Side-chain substitutions in a nanobody against an Oceanicaulis S4 domain protein

The starting design was a 123-residue nanobody (VHH), modelled with all three CDR loops and part of its framework against an S4 domain protein from Oceanicaulis. Nothing here was measured: every structure and every effect on binding was computed. Residues are numbered sequentially along each chain, not by an antibody scheme.

The target, possibly one domain of a longer protein: MSAHGESMRCDVWLFRARLYKSRGLAGQMIEKGAVRIDRNGQVTRLTKPAAPVRPGDCLVIRRDADPLRLTVRALPERRGPAPEAQSCYSLETE

The starting binder: DVQLVESGGGLVQAGGSLRLSCAASGFTFSEYLMYWGRQAPGKGREWVSGIMADGTTAYYASSVKGRFTISRDNAKNTLYLQMNNLKPEDTALYYCATLLLDDGYTPGVKQYWGQGTQVTVSS

The predicted pose of the binder on its target:
Amino acid sequence: MSAHGESMRCDVWLFRARLYKSRGLAGQMIEKGAVRIDRNGQVTRLTKPAAPVRPGDCLVIRRDADPLRLTVRALPERRGPAPEAQSCYSLETE
Amino acid sequence: DVQLVESGGGLVQAGGSLRLSCAASGFTFSEYLMYWGRQAPGKGREWVSGIMADGTTAYYASSVKGRFTISRDNAKNTLYLQMNNLKPEDTALYYCATLLLDDGYTPGVKQYWGQGTQVTVSS
């Protein structure tokens, strides 16, 4: 179901949240299936860099051996310094 | 050379308290979120609590909310976990961790954690 308003392209959000060093790399990793989204128990592997991300979405980012699970808290307007970027998500496990 | 060194664990009776510390070095501590995780014998790692870089926003797993308090001292590069009203199910290896961004060598984010400090709660 639709969230409350705003969304952002997944590749842009990942870049602004400093989870990848460039938007291009984020897009490549999405296309390779490295990012899954969990909405209300519905887990979907994202394949398009433009896939929308909304506050409350749980993302699972598969890297090497240690997947990173996070909840989107905000949609930043820029790629700011680390503390600003990290305020856009939380590392919670349910 | 990221280093995270936990201390303060031990044996405590149920209902008791412990305060864990985590000494951090090798990165600009004040710029990054920090968190505590734990691992009970035979189980996977469980996220416990996290705190934003400036110390003003903290999050807790539902199982510890109201009993545990995370804090940080950015001047001392130290993360803390105050654990009150401890229960036998809190028995685990407790480790502190961080998530470093744009380190110049890795094309994305990397998780770091320490070796941990053992907390054992007897009934």

Binder residues L33, Y35, W47 and L99 gathered around L91 on a target strand, with the binder's Y59 against neighbouring target S90. The backbones of binder L33 and L99 hydrogen-bonded to Q86 in a target helix, and binder Y32 rested on target A82. CDR3 also reached the target's loops, where its D102 formed salt bridges with R18 and R79 and its V109 lay against L19. Each candidate was made from the running best and compared with it.

The first candidate carried G108P in CDR3 and was predicted to grip the target far more loosely than the starting design. Glycine had only grazed target L19 and Y20, and with proline the binder could not be placed reliably. Proline restricts the backbone and lacks an amide hydrogen, either of which may have disturbed the loop. Glycine stayed.

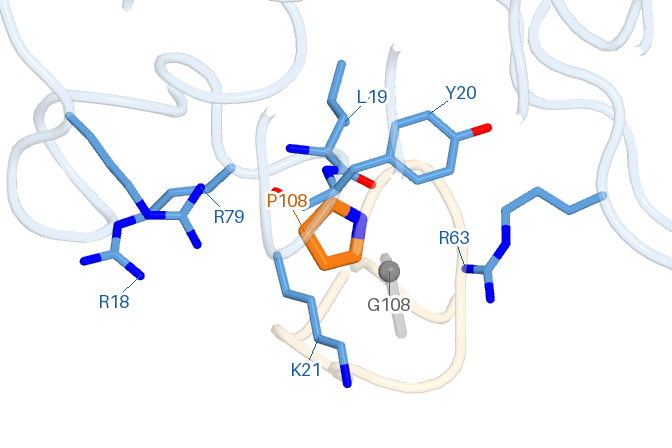
G108P laid onto the earlier design's pose near target L19, Y20 and R63, with the old residue gray, the new one orange and target residues blue. Only one of the repeated predictions is pictured each time, with dashes for its possible hydrogen bonds; the discussion ignores those that don't recur across predictions.

Relative to the running best, L33T in CDR1 was predicted to bind better. Leucine had touched target Q86 and L91. Threonine gave up L91 but kept the packing and backbone hydrogen bond to Q86 and added a side-chain bond, suggesting that a small hydroxyl-bearing residue suited this glutamine. Binder M52 also gained contact with target S87, and binder Y59 with target T93 and the L91 backbone. This candidate became the running best.

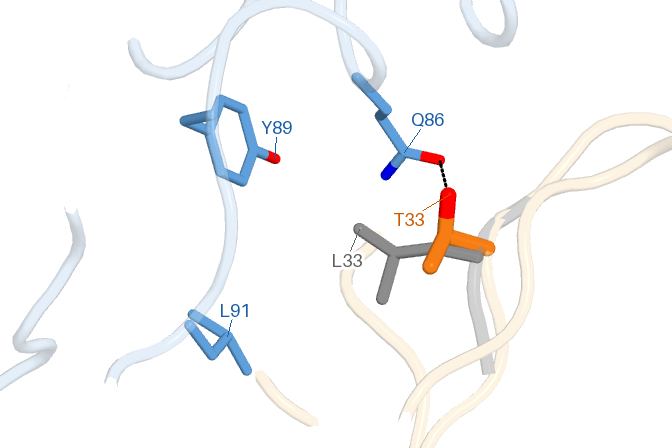
L33T beside target Q86, Y89 and L91.

In the Y32S variant, the modelled interaction was greatly weakened. The CDR1 tyrosine had lain against target A82, whereas serine only brushed target Q86, and binder L99 lost its backbone hydrogen bond to that glutamine. The ring may have helped seat the binder on the helix, and it was retained.

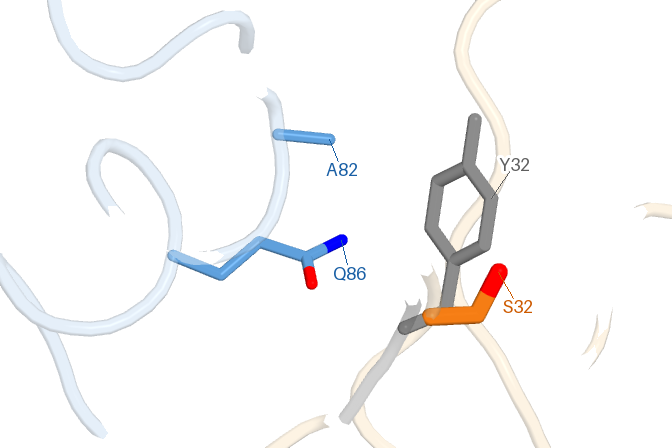
Y32S with target A82 and Q86.

After Y32T, the predicted affinity was also much lower. Threonine likewise lost target A82 and scarcely reached Q86, and the same bond from binder L99 disappeared. Its extra methyl group was apparently no replacement for a broad aromatic surface, and the candidate was dropped.

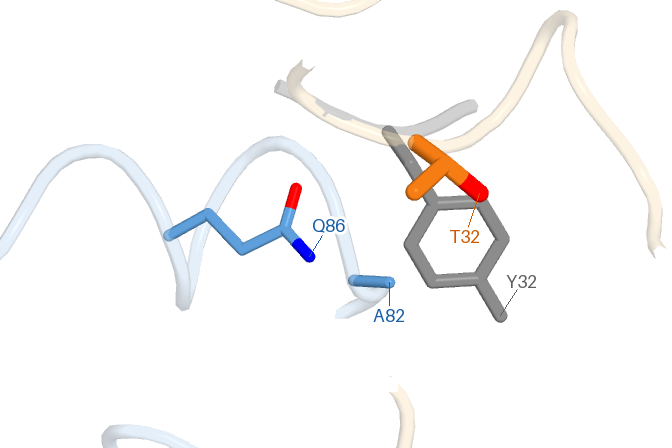
Y32T with target A82 and Q86.

The L101W change in CDR3 hurt predicted binding and was not kept. In the running best, leucine touched target R18, Y20 and K21. Tryptophan, though larger, lost K21, and the backbone hydrogen bond between binder V109 and target L19 went too. The rigid indole may have displaced the loop.

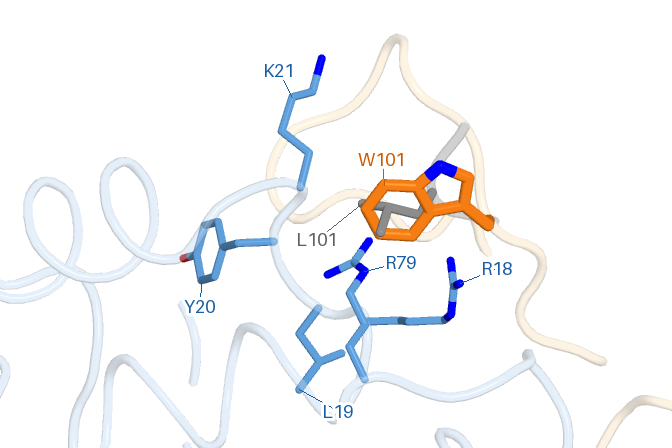
L101W near target R18, Y20 and K21.

With T33D, the binder was expected to hold the target far more loosely. Threonine had packed against target Q86 and hydrogen-bonded to it, but the aspartate variant gave no dependable model of the complex. Placing a charge in a partly buried site may have been costly, although there were no contacts to confirm this. Threonine remained.

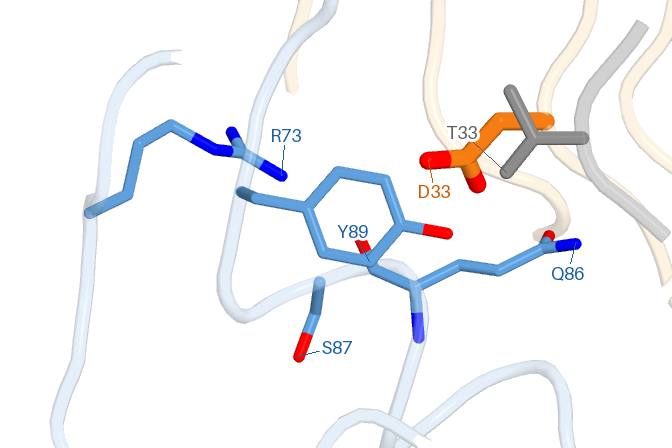
T33D near target R73, Q86, S87 and Y89.

Compared with the running best, Y35L in CDR1 was computed to bind worse and was set aside. Both side chains touched target L91, but binder L99 lost target Y89, binder L101 lost target Y20, and binder R45 lost a salt bridge to target D66. The tyrosine may therefore have supported the fit beyond its own contact.

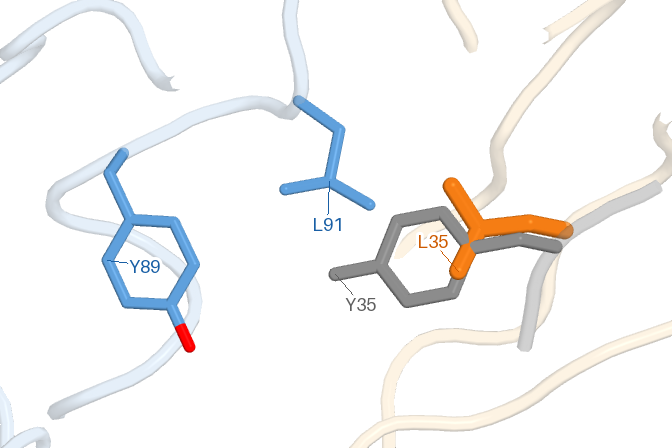
Y35L beside target Y89 and L91.

In the G108L variant, the predicted interaction was weakened. Where glycine had hardly met the target, leucine packed against its Y20, I61 and R63, while binder L101 lost hold of Y20. The added contact perhaps failed to repay the loss of glycine's compactness and backbone freedom. The running best was unchanged.

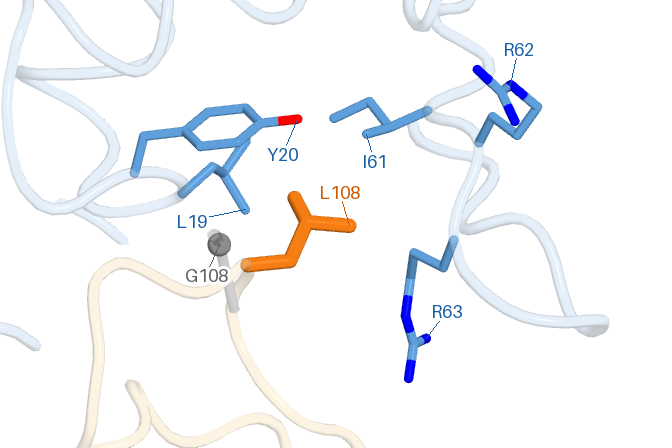
G108L among target L19, Y20, I61 and R63.

After V109E in CDR3, the computed affinity was much lower, and valine stayed. It had packed on target L19 and shared a backbone hydrogen bond with it. Glutamate lost both, making a backbone bond to target R63 instead, with no salt bridge. A charged side chain was probably a poor partner for the nonpolar leucine.

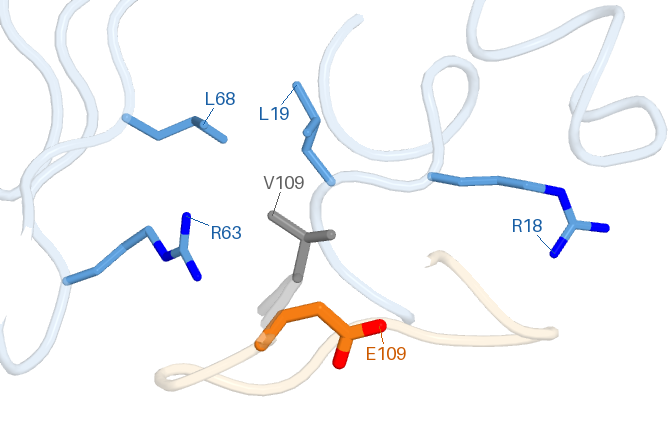
V109E near target L19, R63 and L68.

The Y59W change in CDR2 badly hurt modelled binding and was discarded. Tyrosine had lain along target S90 and T93 and hydrogen-bonded to the L91 backbone. Tryptophan found no lasting contact, perhaps because its larger ring system did not fit along the strand. New contacts from binder framework residues E46 and W47 did not compensate.

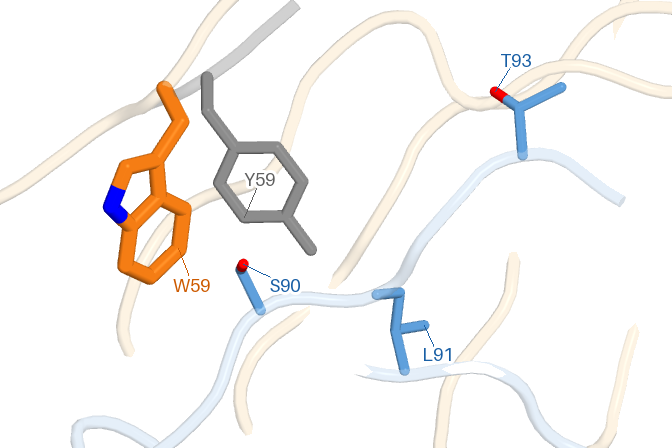
Y59W beside target S90, L91 and T93.

Once M52L was made in CDR2, the binder was predicted to grip more tightly. Both residues packed on target S87. Binder Y59 gained target R73 but lost target T93 and its bond to the L91 backbone, so the contacts did not clearly explain the gain. Leucine is less flexible than methionine and may have cost less to fix in place. It joined L33T in the running best.

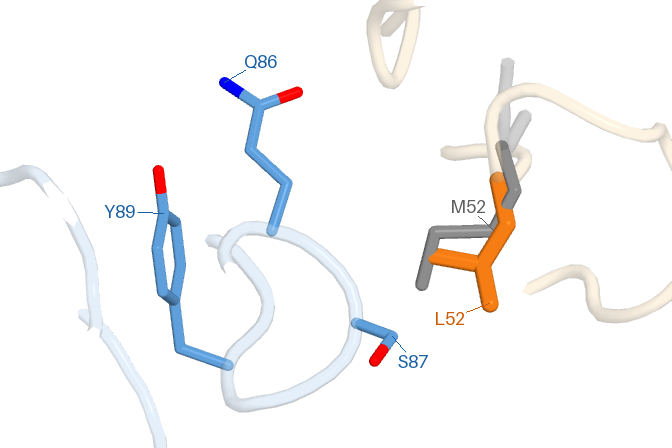
M52L near target Q86, S87 and Y89.

Relative to that design, D103E in CDR3 was expected to bind better. Aspartate had barely reached target K21, whereas glutamate, with the same charge and an extra methylene, packed against it. Longer reach toward the positive lysine was a plausible cause, although no salt bridge appeared. Binder T106 also gained target Y20 and M29, and binder Y35 gained target S90. The substitution was carried forward.

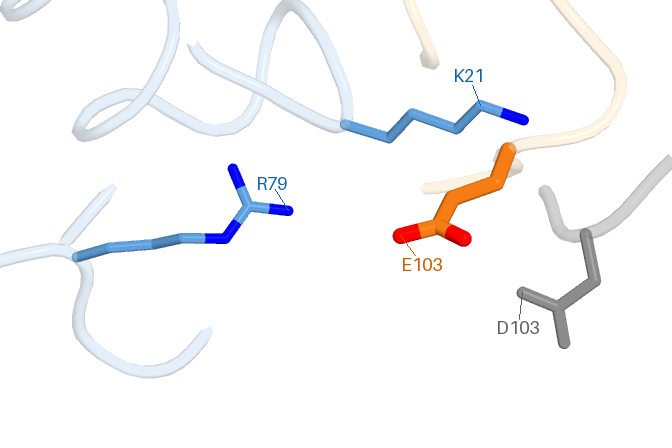
D103E with target K21 and R79.

In the T33L variant, which restored the original residue, the predicted interaction was greatly weakened. By now threonine showed only its backbone bond to target Q86. Leucine kept this and added packing on target Q86 and Y89, but binder Y35 lost both target S90 and a hydrogen bond it had acquired to the L91 backbone. Binder T106 also lost target Y20. The bulkier leucine may have shifted its neighbours, and threonine was kept.

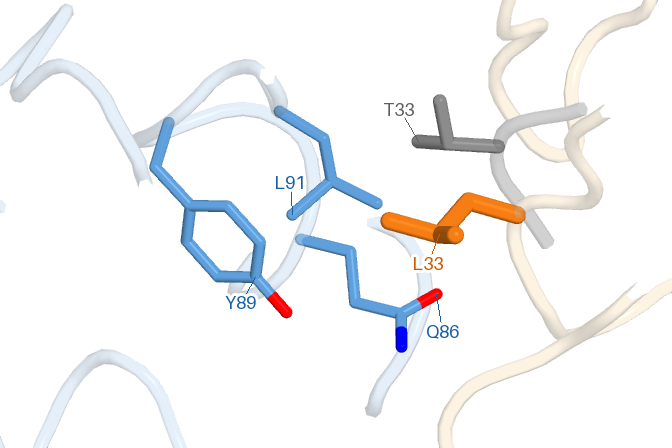
T33L beside target Q86, Y89 and L91.

After L101G, the modelled affinity was lower. Leucine at this stage lay against target R18 and A82, and glycine, having no side chain, kept neither contact. Together with the tryptophan result, this suggested that the site suited a medium-sized nonpolar group. Leucine remained.

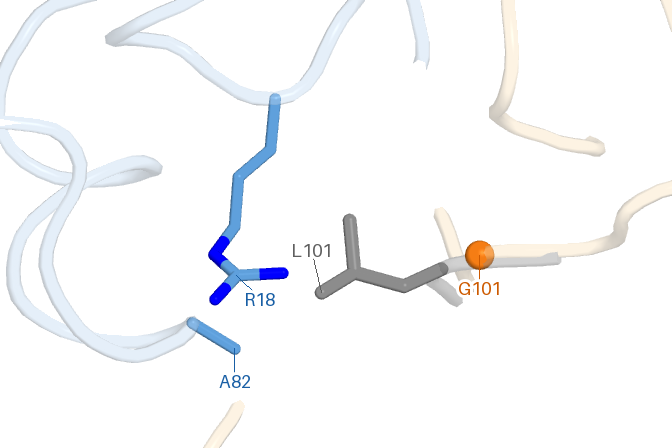
L101G with target R18 and A82.

The Y59H change hurt predicted binding and was not adopted. Histidine touched target R73 and S90 just as tyrosine had, so the contacts left the decline unexplained. Both a smaller and a larger aromatic side chain had now fared worse than tyrosine here.

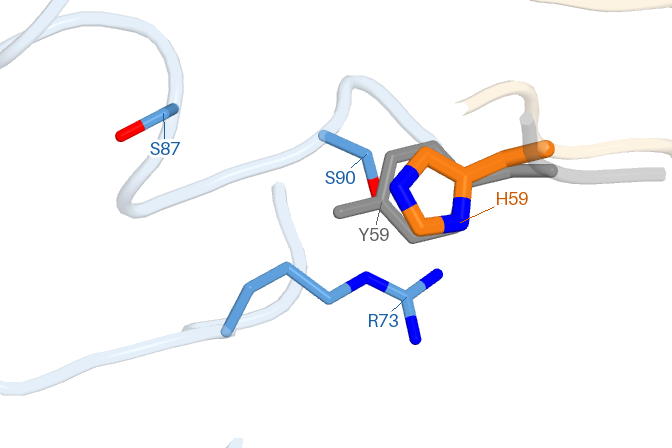
Y59H near target R73, S87 and S90.

With P107V in CDR3, the binder was computed to grip about as tightly as the running best. Proline had touched target L19, Y20, I61 and R63, and valine retained only Y20 and I61. Neither the ring nor its wider contact seemed essential, but with no clear gain, proline stayed.

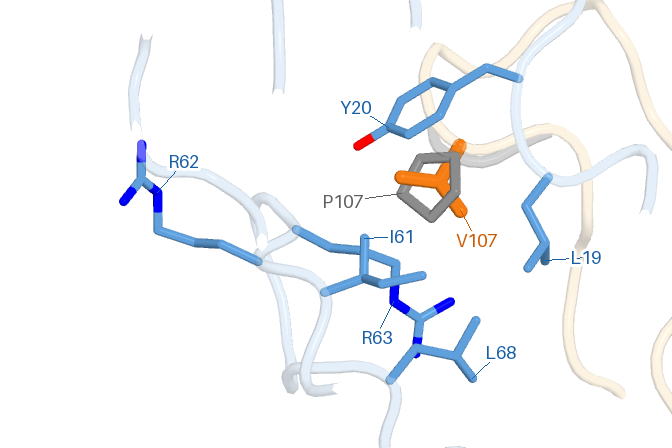
P107V among target L19, Y20, I61 and R63.

Against the running best, Y35F was predicted to bind far worse and was rejected. Phenylalanine still touched target L91 but lost the hydrogen bond to its backbone and the contact with target S90. Binder L99 also came away from L91. Because the substitution removed only a hydroxyl group, it pointed to that group's hydrogen bond as an important anchor.

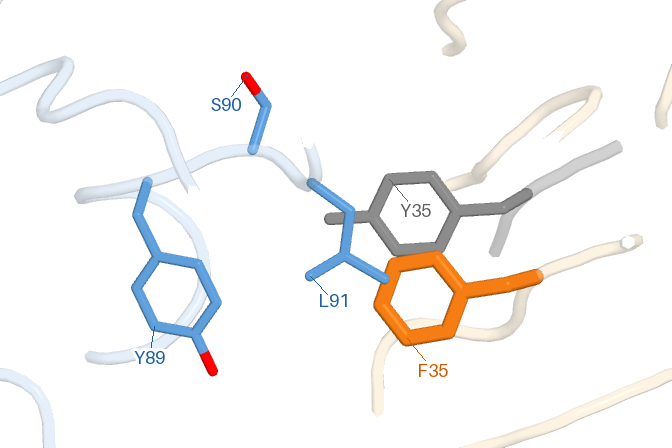
Y35F beside target Y89, S90 and L91.

When Y35L was tried again, now alongside M52L and D103E, the modelled interaction was greatly weakened. Like phenylalanine, leucine kept only the packing on target L91. Binder T106 also lost target Y20 and M29, and binder G108 lost a backbone bond to target L19. The penalty exceeded that of the earlier Y35L, plausibly because tyrosine now had a hydrogen bond to lose. Tyrosine was retained.

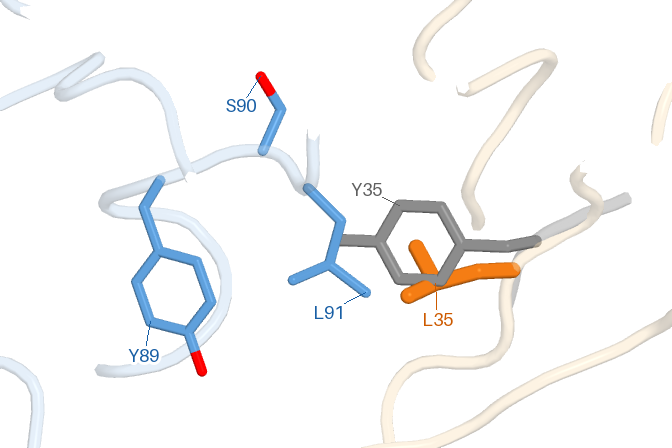
Y35L beside target Y89, S90 and L91.

After P107I, the predicted affinity was about the same, and the running best stood. Of proline's contacts with target L19, Y20, I61 and R63, isoleucine kept only R63. As with valine, a position that touched a broad patch of the target seemed to depend little on doing so.

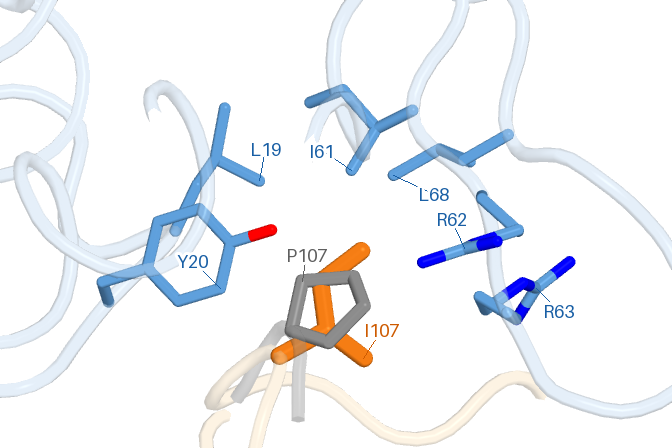
P107I among target L19, Y20, I61 and R63.

The best design overall was L33T/M52L/D103E, which was predicted to bind far better than the starting design and had a confidently modelled interface.

Its sequence: DVQLVESGGGLVQAGGSLRLSCAASGFTFSEYTMYWGRQAPGKGREWVSGILADGTTAYYASSVKGRFTISRDNAKNTLYLQMNNLKPEDTALYYCATLLLDEGYTPGVKQYWGQGTQVTVSS

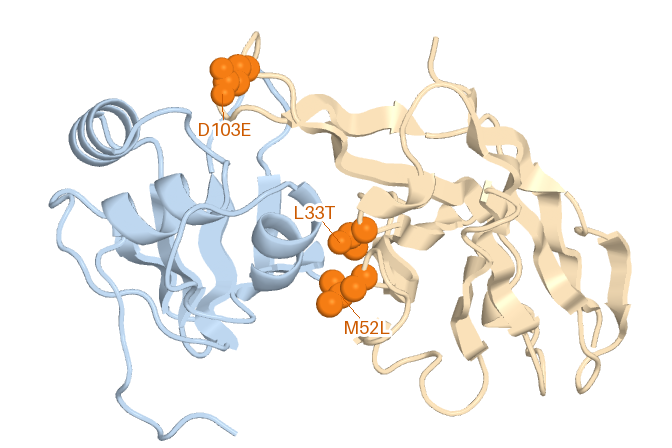
The whole final complex, with the target pale blue, the binder pale orange and the side chains that differ from the start shown as orange spheres.

Along the target's helix and adjoining strand, the predictions favored three binder tyrosines: Y32 covering target A82 and Q86, Y35 offering its hydroxyl to the target L91 backbone, and Y59 lying against target R73 and S90. They preferred a small, uncharged threonine at binder position 33 beside target Q86, and leucine over methionine at 52 beside target S87. Binder W47 and L99 completed the packing around target L91 but were never varied.

Against the target's loops, the predictions favored a CDR3 with a medium-sized leucine at 101, a glutamate at 103 long enough to reach target K21, glycine at 108 beside the target L19 backbone, and valine over glutamate at 109. Position 107 accepted proline, valine or isoleucine. The binder changes they argued against were shrinking 32, removing the hydroxyl at 35, exchanging the ring at 59, putting an acid at 33 or 109, stripping the side chain from 101, and adding bulk at 33, 101 or 108, even where the larger residue made new contacts of its own.